The target is a cyclophilin-like domain-containing protein from Bacteroidota.

Target sequence: MEQNIIRLTVNGDKTFTATLADNRSARTLKEQLAKGDITVRMEDYGGMEKVGPLDTALPRCDERIETAPGDLILYQGRYFVIYYAANVWSLTRLGKIDNVDGSGLKSALGEGIVTVTLSLAH

Starting nanobody, numbered sequentially along the chain: EVQLVESGGGLVQPGRSLTLSCAASGFISSNSVMGWYRQAPGKQRELVAAIFRDATDYADSVKGRFTISRDNAKNSIYLQMNSLRPEDTALYYCARSKRIGSESGYDVWGQGTQVTVSS

Predicted starting complex, target first:
């Protein structure tokens, strides 16, 4: 099992791996995942990202960052965001999906509401 | 077409309170990111407060003094400004963002309402 790798399973089907960031927010997420998988109901926002609420808030480590396709972001401690494109803002980085580009990721996640399950990698 | 109209600005003395309102017409979803920005003469526009569903965020300079709120039934957002200071003097804008956590995503802006804090 590689350190700091998690799995995202979309609608119980398509699976991605992601590498967690090295910060307090991502470490807390990893600790929560050690206790059980986290399922997030996510919807489109603006056609440029998926967003969904976390049941348990995470600590914020906001920094001015530029996002890229596949970036996993915590918005205001409560919202899990998957970005398809670049954005510059004061945000908390949680990690990044491995080996995807924006159009490939957007296609794989599809339109509308999806259920994303976060889990530790085996 | 979406339009945002601010009201409630004015001239007030330091230490007083003021409530700004922003009424939306057209499609403004209750799930939209809405914000208040301000711009003083000769300064860059700065985010004052933002709201997305139940999450709020504030600029450090206004934390504890200003409160953003949303009334979905009236398709409106508000900014309660307490303990006003001369440095709060600015033109205040309401805006809607089509992006999570992005200044460049704010694509609908009101005309602004002037707040002047002076003795």
């Amino acid at each position: 099992m590689e350190q700091n790798i998690i799995r995202l399973t979309v609608n119980g089907d398509k699976t991605f791996t992601a590498t967690l960031a090295d910060n307090r927010s991502a470490r807390t997420l990893k600790e929560q995942l050690a206790k059980g998988d986290i399922t997030v109901r996510m919807e489109d926002y603006g056609g440029m990202e998926k967003v969904g609420p976390l049941d348990t808030a995470l600590p914020r480590c906001d920094e001015r960052i530029e996002t890229a396709p596949g970036d996993l972001i915590l918005y205001q401690g409560r919202y899990f965001v998957i970005y398809y494109a670049a954005n510059v803002w004061s945000l908390t980085r949680l990690g990044k999906i491995d080996n995807v580009d924006g159009s490939g990721l957007k296609s794989a996640l599809g339109e509308g509401i999806v259920t994303v399950t976060l889990s530790l990698a085996h | 077409e979406v339009q945002l109209v601010e009201s409630g600005g004015g001239l007030v003395q330091p230490g007083r309170s003021l409530t700004l309102s922003c009424a939306a017409s057209g499609f403004i979803s209750s799930n939209s990111v809405m914000g208040w920005y301000r711009q003083a003469p000769g300064k860059q526009r700065e985010l004052v407060a933002a709201i997305f569903r139940d999450a709020t965020d504030y600029a450090d300079s206004v934390k504890g003094r200003f409160t953003i709120s949303r009334d979905n039934a009236k398709n409106s957002i508000y900014l309660q400004m307490n303990s006003l200071r001369p440095e709060d003097t600015a033109l205040y804008y309401c805006a809607r963002s089509k992006r999570i956590g992005s200044e460049s995503g704010y694509d609908v802006w009101g005309q602004g309402t002037q707040v002047t804090v002076s003795s």

The structures and binding effects described here may be plausible, but all are computed rather than measured.

The first mutant carries G101Y, in the nanobody's CDR3, and is expected to be a far weaker binder than the start. Gly101 makes a backbone hydrogen bond to the target's Asn87, whereas the tyrosine version cannot be placed reliably on the target. There may be too little room for a large ring here. The starting design remains the running best.

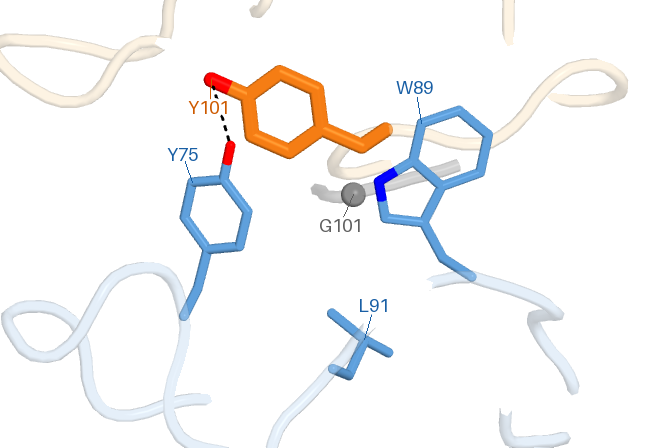
G101Y beside the target's Tyr75, Trp89 and Leu91, with the old side chain gray, the new one orange and target residues blue. Throughout, dashed lines are the polar contacts of just the one model drawn; a bond that most other predictions lack is treated as absent in the text.

D57E, in CDR2, is predicted to boost binding greatly. Asp57 forms a salt bridge with the target's Arg60 and rests against Gln76. Glu57 gives up that bridge but hydrogen-bonds to the target's Tyr75 and Trp89, lying against both as well as Gln76. The extra methylene probably lets the carboxylate reach the polar groups on these aromatic side chains. The binder's Arg99 also gains a hydrogen bond to the backbone of target Ala86. This mutant becomes the running best.

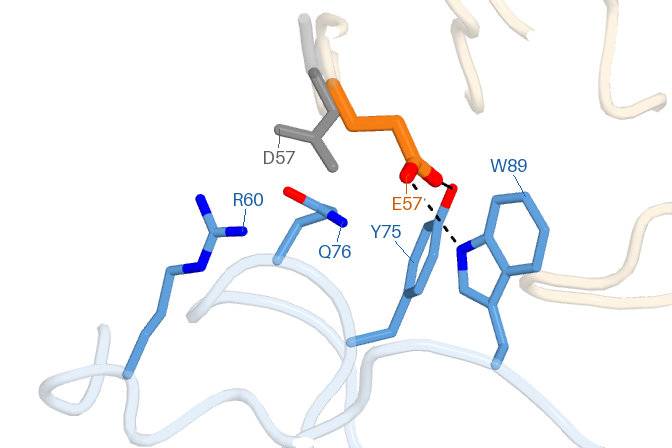
D57E with the target's Arg60, Tyr75, Gln76 and Trp89.

With I100L and G101P together in CDR3, predicted binding is reduced. Ile100 makes backbone hydrogen bonds to the target's Glu49, Tyr83 and Asn87. Leu100 keeps only the bond to Glu49 and trades contact with target Tyr45 for Val81. Pro101 retains glycine's bond to Asn87 and adds contact with the target's Tyr75 and Trp89, but the binder's Ser102 loses its bond to Asn87. The lost bonds may outweigh the gains, which include new contacts from the binder's Asn31, Lys98 and Glu103. The pair is not kept.

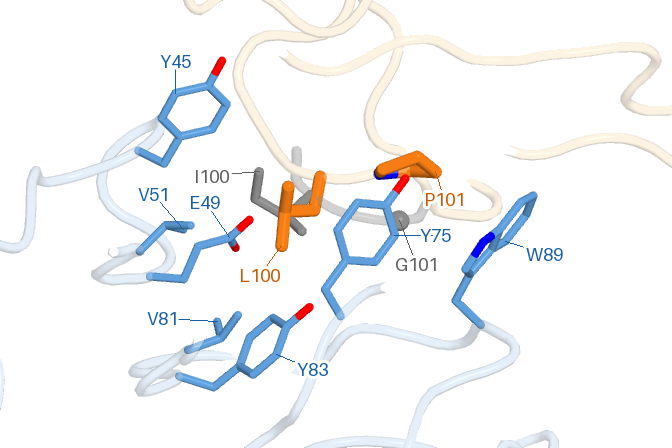
I100L and G101P among target residues including Tyr45, Glu49, Tyr75, Val81 and Trp89.

G101P by itself makes the modelled interface deteriorate sharply. The proline ring again meets the target's Tyr75 and Trp89, but the position loses its backbone hydrogen bond to Asn87. The neighbouring binder residue Ile100 also loses its bonds to target Tyr83 and Asn87. In this background, proline's rigidity seems to pull the loop backbone away from its partners, and the running best stands.

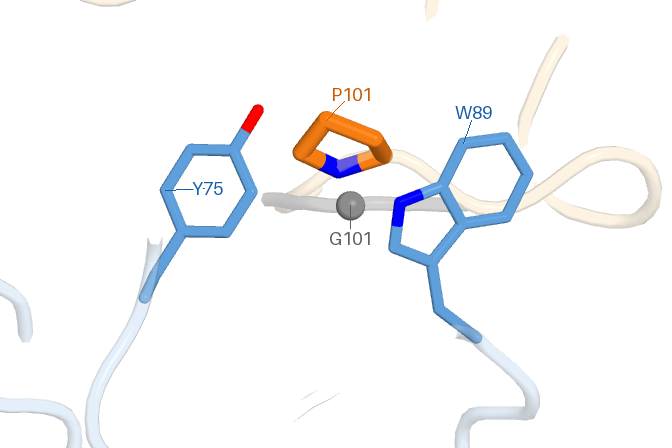
G101P next to the target's Tyr75 and Trp89.

E57Y puts an aromatic ring into CDR2, and predicted binding is much weaker. Glu57 hydrogen-bonds to the target's Tyr75 and Trp89, while Tyr57 merely leans on Trp89. The binder's Ile100 also loses contact with target Val51. Although this patch of the target is aromatic, it appears to favor a well-placed hydrogen-bond acceptor over another ring. Glu57 stays.

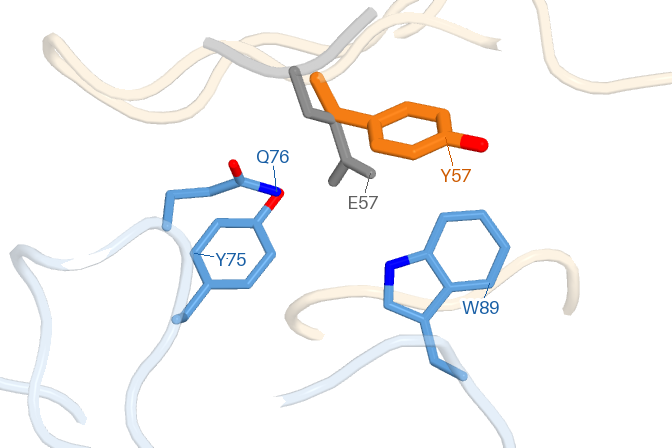
E57Y with the target's Tyr75, Gln76 and Trp89.

The next mutant combines F52W in CDR2 with R99Y in CDR3 and is predicted to diminish binding severely. In the running best, Phe52 sits among the target's Tyr45, Val51, Tyr75 and Tyr79, and Arg99 forms a salt bridge with target Glu49. No dependable bound arrangement emerges for the mutant, which is dropped. Crowding by tryptophan and loss of the positive charge are both plausible causes, but their effects cannot be separated.

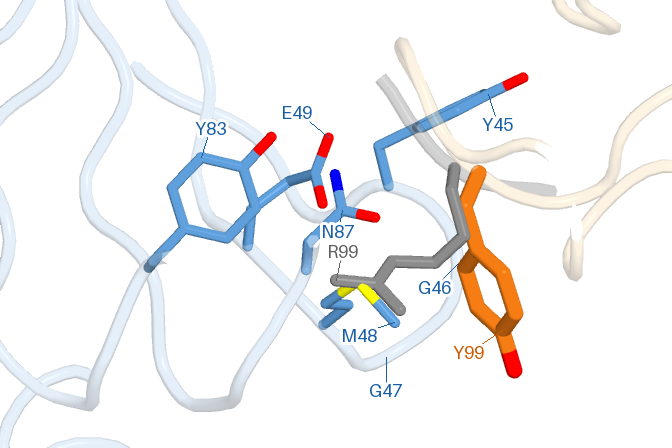
R99Y near target residues including Tyr45, Met48, Glu49 and Asn87.

V33T, in CDR1, is expected to give a weaker binder. Val33 lies against the target's Tyr45 and bonds to it through the backbone. Thr33 keeps the backbone bond and replaces the nonpolar contact with another hydrogen bond, while the binder's Arg99 and Ile100 lose close packing with target Glu49. The new bond apparently fails to repay the lost packing, and the running best is unchanged.

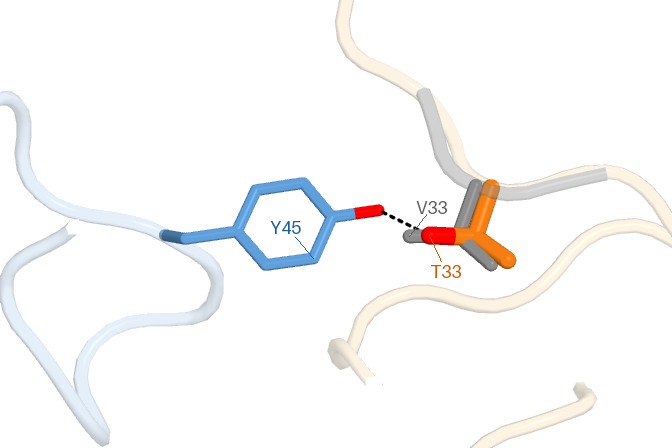
V33T beside the target's Tyr45.

When I100L is paired with Y106W, both in CDR3, the modelled interface deteriorates. Leu100 reaches the target's Val81, but lacks isoleucine's packing against Tyr45 and Glu49 and its backbone bond to Asn87. Tyr106 has no persistent contact with the target, and Trp106 only grazes its Trp89. The contact changes point toward position 100, though neither mutation is tested alone. Both are set aside.

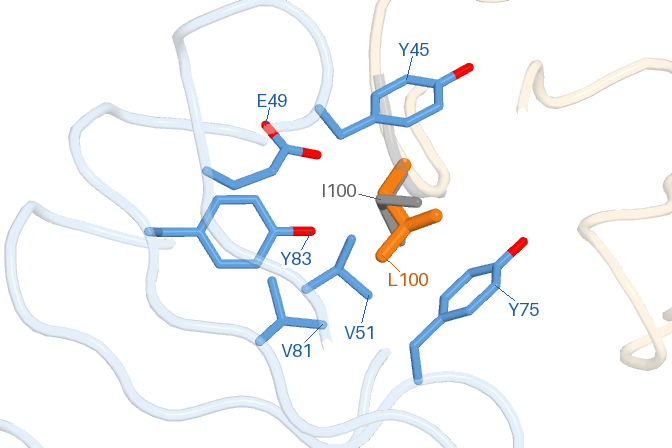
I100L among the target's Tyr45, Glu49, Val51, Tyr75, Val81 and Tyr83.

S102Q lengthens a polar side chain in CDR3, and predicted binding is greatly reduced. Ser102 hydrogen-bonds to the target's Asn87. With glutamine, the nanobody's placement is too uncertain for contacts to be read. A longer side chain may not fit where the loop runs close to the target, so serine is retained.

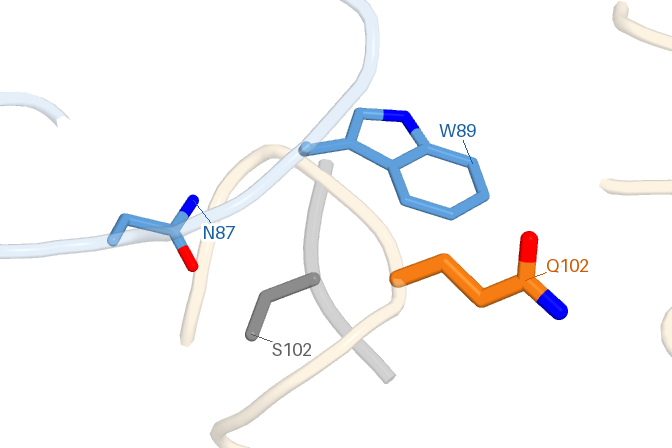
S102Q with the target's Asn87 and Trp89.

V33T in CDR1 and G101P in CDR3 are now applied together, and predicted binding is improved. Pro101 nestles against the target's Tyr75 and Trp89 while keeping the backbone bond to Asn87. Thr33, unlike valine, has no lasting target contact, and the binder's Ser29 and Ser32 move against target Tyr45 instead. In CDR2, Thr56 gains a backbone bond to target Gln76, though some packing is lost, including that of Phe52 with Tyr45. Each mutation alone is unfavorable in the same background, so the benefit belongs to the pair. Perhaps a shift in CDR1 lets the stiffer CDR3 settle. This mutant, which also carries D57E, becomes the running best.

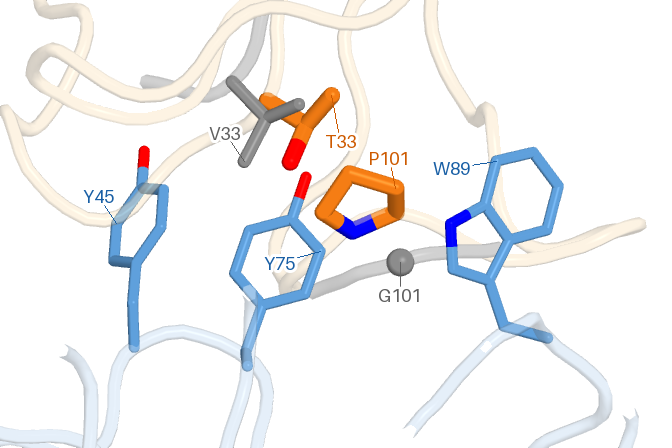
G101P and V33T with the target's Tyr45, Tyr75 and Trp89.

E57M, in CDR2, is predicted to diminish binding sharply. In the running best, Glu57 hydrogen-bonds to the target's Tyr75, Gln76 and Trp89, whereas the methionine mutant yields no trustworthy complex and is discarded. Methionine has similar reach but no carboxylate, which suggests that length alone is not enough.

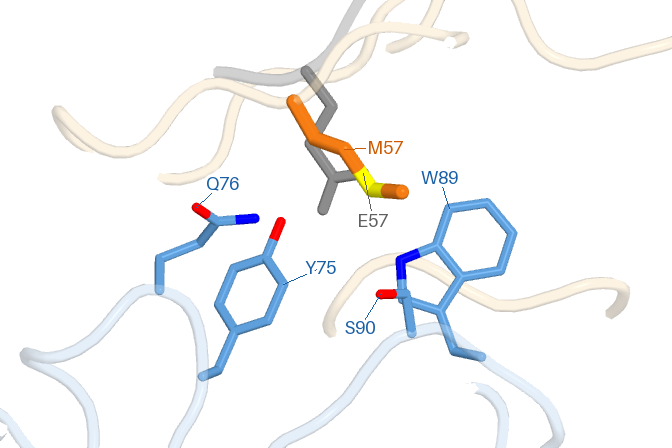
E57M near the target's Tyr75, Gln76, Trp89 and Ser90.

A mutant with S29W in CDR1 and E57N in CDR2 is expected to be a much weaker binder. Ser29 touches the target's Tyr45 and Glu57 bonds to the patch around target Tyr75, but after the change no clear binding mode is found. Asparagine is shorter than glutamate and uncharged, so it may miss those bonds, although the bulky tryptophan could also be responsible. Neither is carried forward.

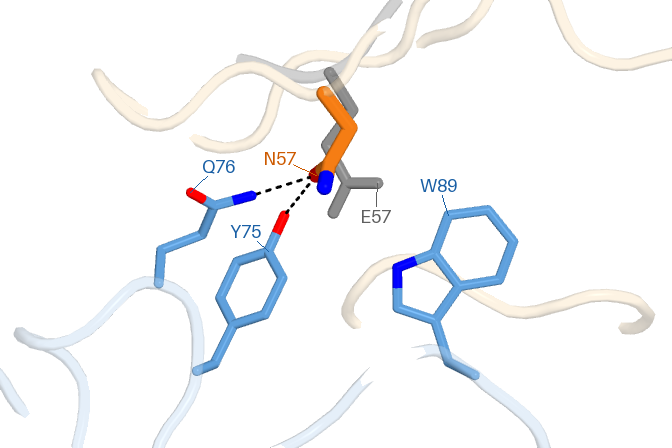
E57N with the target's Tyr75, Gln76 and Trp89.

With S102N and E103D in CDR3, predicted binding is weaker. Position 102 now only brushes the target, as either serine or asparagine. Asp103 preserves glutamate's salt bridge to target Arg64 and its contact with Trp89, but loses the packing and backbone hydrogen bond with Val88. The binder's Ser32 and Arg96 also let go of target Tyr45. A shorter acid may have to tug the loop to reach Arg64, though the two mutations are not separated. The running best stands.

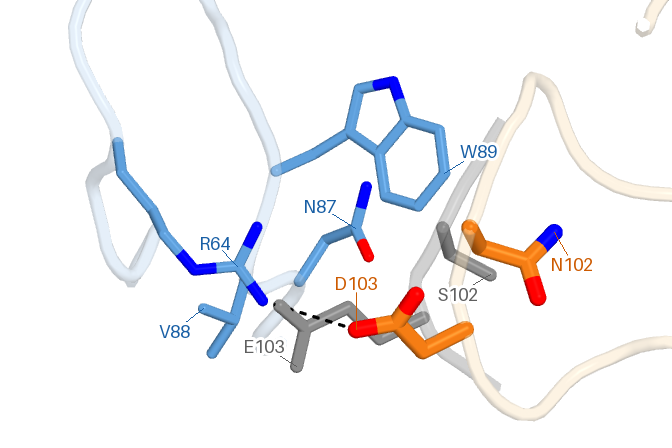
E103D and S102N with the target's Arg64, Asn87, Val88 and Trp89.

P101A removes the ring from this CDR3 position, and the modelled interface deteriorates markedly. Local contacts do not explain this, since alanine, like proline, touches the target's Tyr75 and Trp89 and bonds to Asn87. Farther away, the binder's Ser29 and Ser32 leave target Tyr45 as Phe52 returns to it, and binder Thr56 loses its bond to Gln76. Proline may help set how the whole nanobody sits, and it is kept.

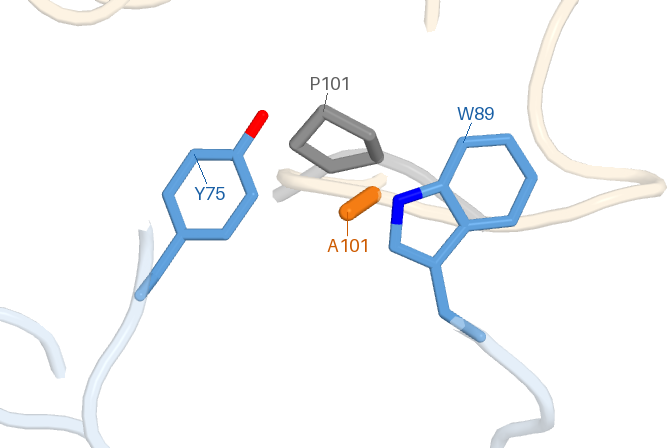
P101A beside the target's Tyr75 and Trp89.

E57V places a short, branched side chain in CDR2 and leaves predicted binding far weaker. Valine only skims the target's Tyr75, Gln76 and Trp89, where glutamate forms hydrogen bonds, and the binder's Ile100 loses contact with target Val81. Valine probably lacks both the reach and the polarity that this site favors, so Glu57 remains.

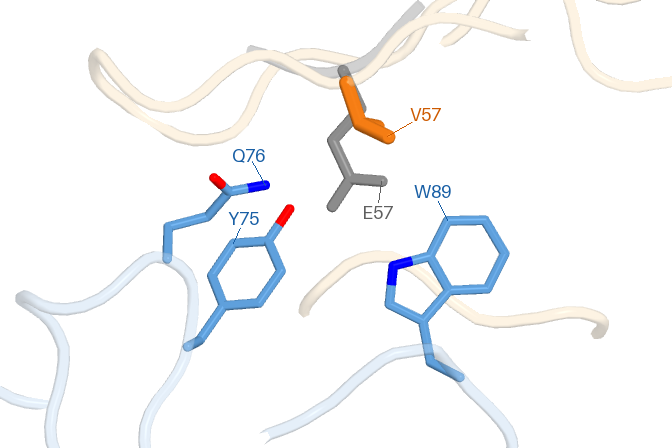
E57V with the target's Tyr75, Gln76 and Trp89.

D54Q, also in CDR2, is predicted to diminish binding greatly. Asp54 forms a salt bridge with the target's Arg78 and a hydrogen bond with Tyr79. Gln54 still lies against Arg78 and bonds to Tyr79 through its backbone, but the charge pairing is gone, as is the bond from binder Thr56 to target Gln76. The negative charge is likely what matters, and aspartate stays.

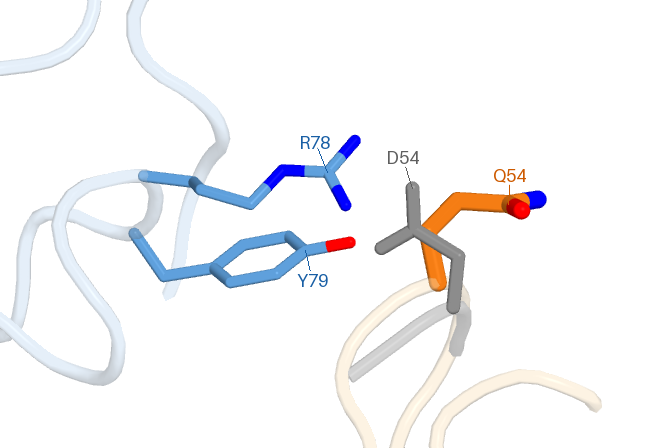
D54Q next to the target's Arg78 and Tyr79.

N31P, in CDR1, gives a mutant expected to be a weaker binder. Asn31 contacts and hydrogen-bonds to the target's Glu43. Proline cannot donate such a bond and rests on target Tyr45 instead. The binder's Phe52 and Arg53 gain contacts with that tyrosine, while Ser29 and Ser32 lose theirs. The rearrangement seems not to make up for leaving Glu43, and the mutation is not kept.

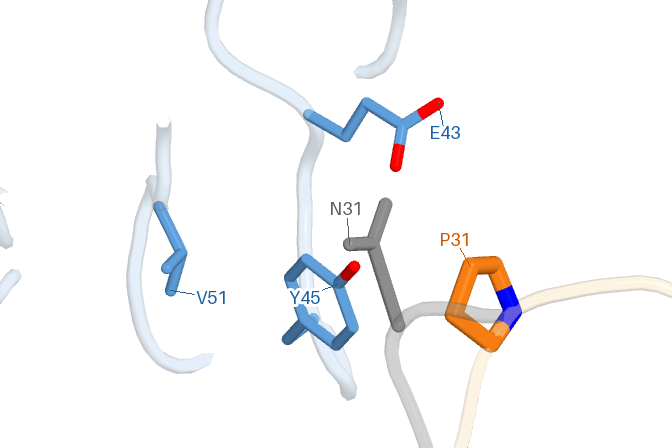
N31P with the target's Glu43, Tyr45 and Val51.

The best design overall carries V33T, D57E and G101P. Its predicted binding is far stronger than that of the start, and its interface is modelled with moderate confidence.

Final sequence: EVQLVESGGGLVQPGRSLTLSCAASGFISSNSTMGWYRQAPGKQRELVAAIFRDATEYADSVKGRFTISRDNAKNSIYLQMNSLRPEDTALYYCARSKRIPSESGYDVWGQGTQVTVSS

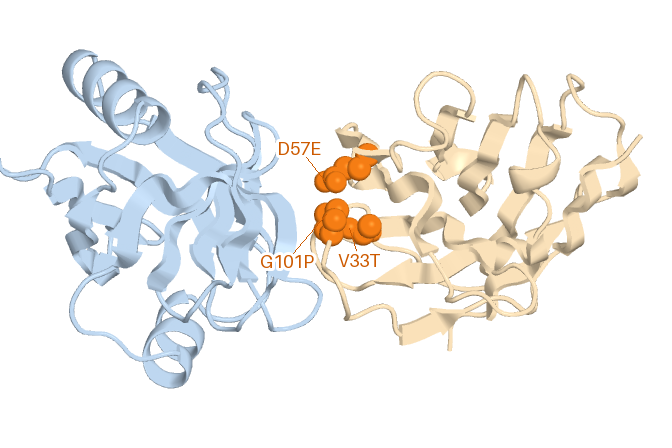
The whole final complex, with the target pale blue, the binder pale orange and the side chains changed by V33T, D57E and G101P as orange spheres.

Against this target, the predictions favor two well-placed acids in the binder's CDR2. Glu57 reaches the target's Tyr75, Gln76 and Trp89 and fares far better than aspartate, tyrosine, methionine or valine, while Asp54 pairs with target Arg78. Nearby, the binder's Phe52 supplies aromatic packing against target Val51, Tyr75 and Tyr79.

In CDR3, the favored pattern is a positive Arg99 facing target Glu49, a branched nonpolar Ile100 against target Val51 and Tyr75, a small Ser102, and a Glu103 that engages target Arg64 and Val88. Of these, only position 102 is varied alone. Pro101 suits the target's Tyr75 and Trp89, but helps only alongside Thr33, so mutations that lose separately can still be worth combining. In CDR1, the models favor a hydrogen-bond donor at position 31 for target Glu43, with small residues lying against target Tyr45. They disfavor neutralizing the CDR2 acids, adding a bulky side chain at position 101 or 102, and enlarging Phe52 while removing the charge of Arg99.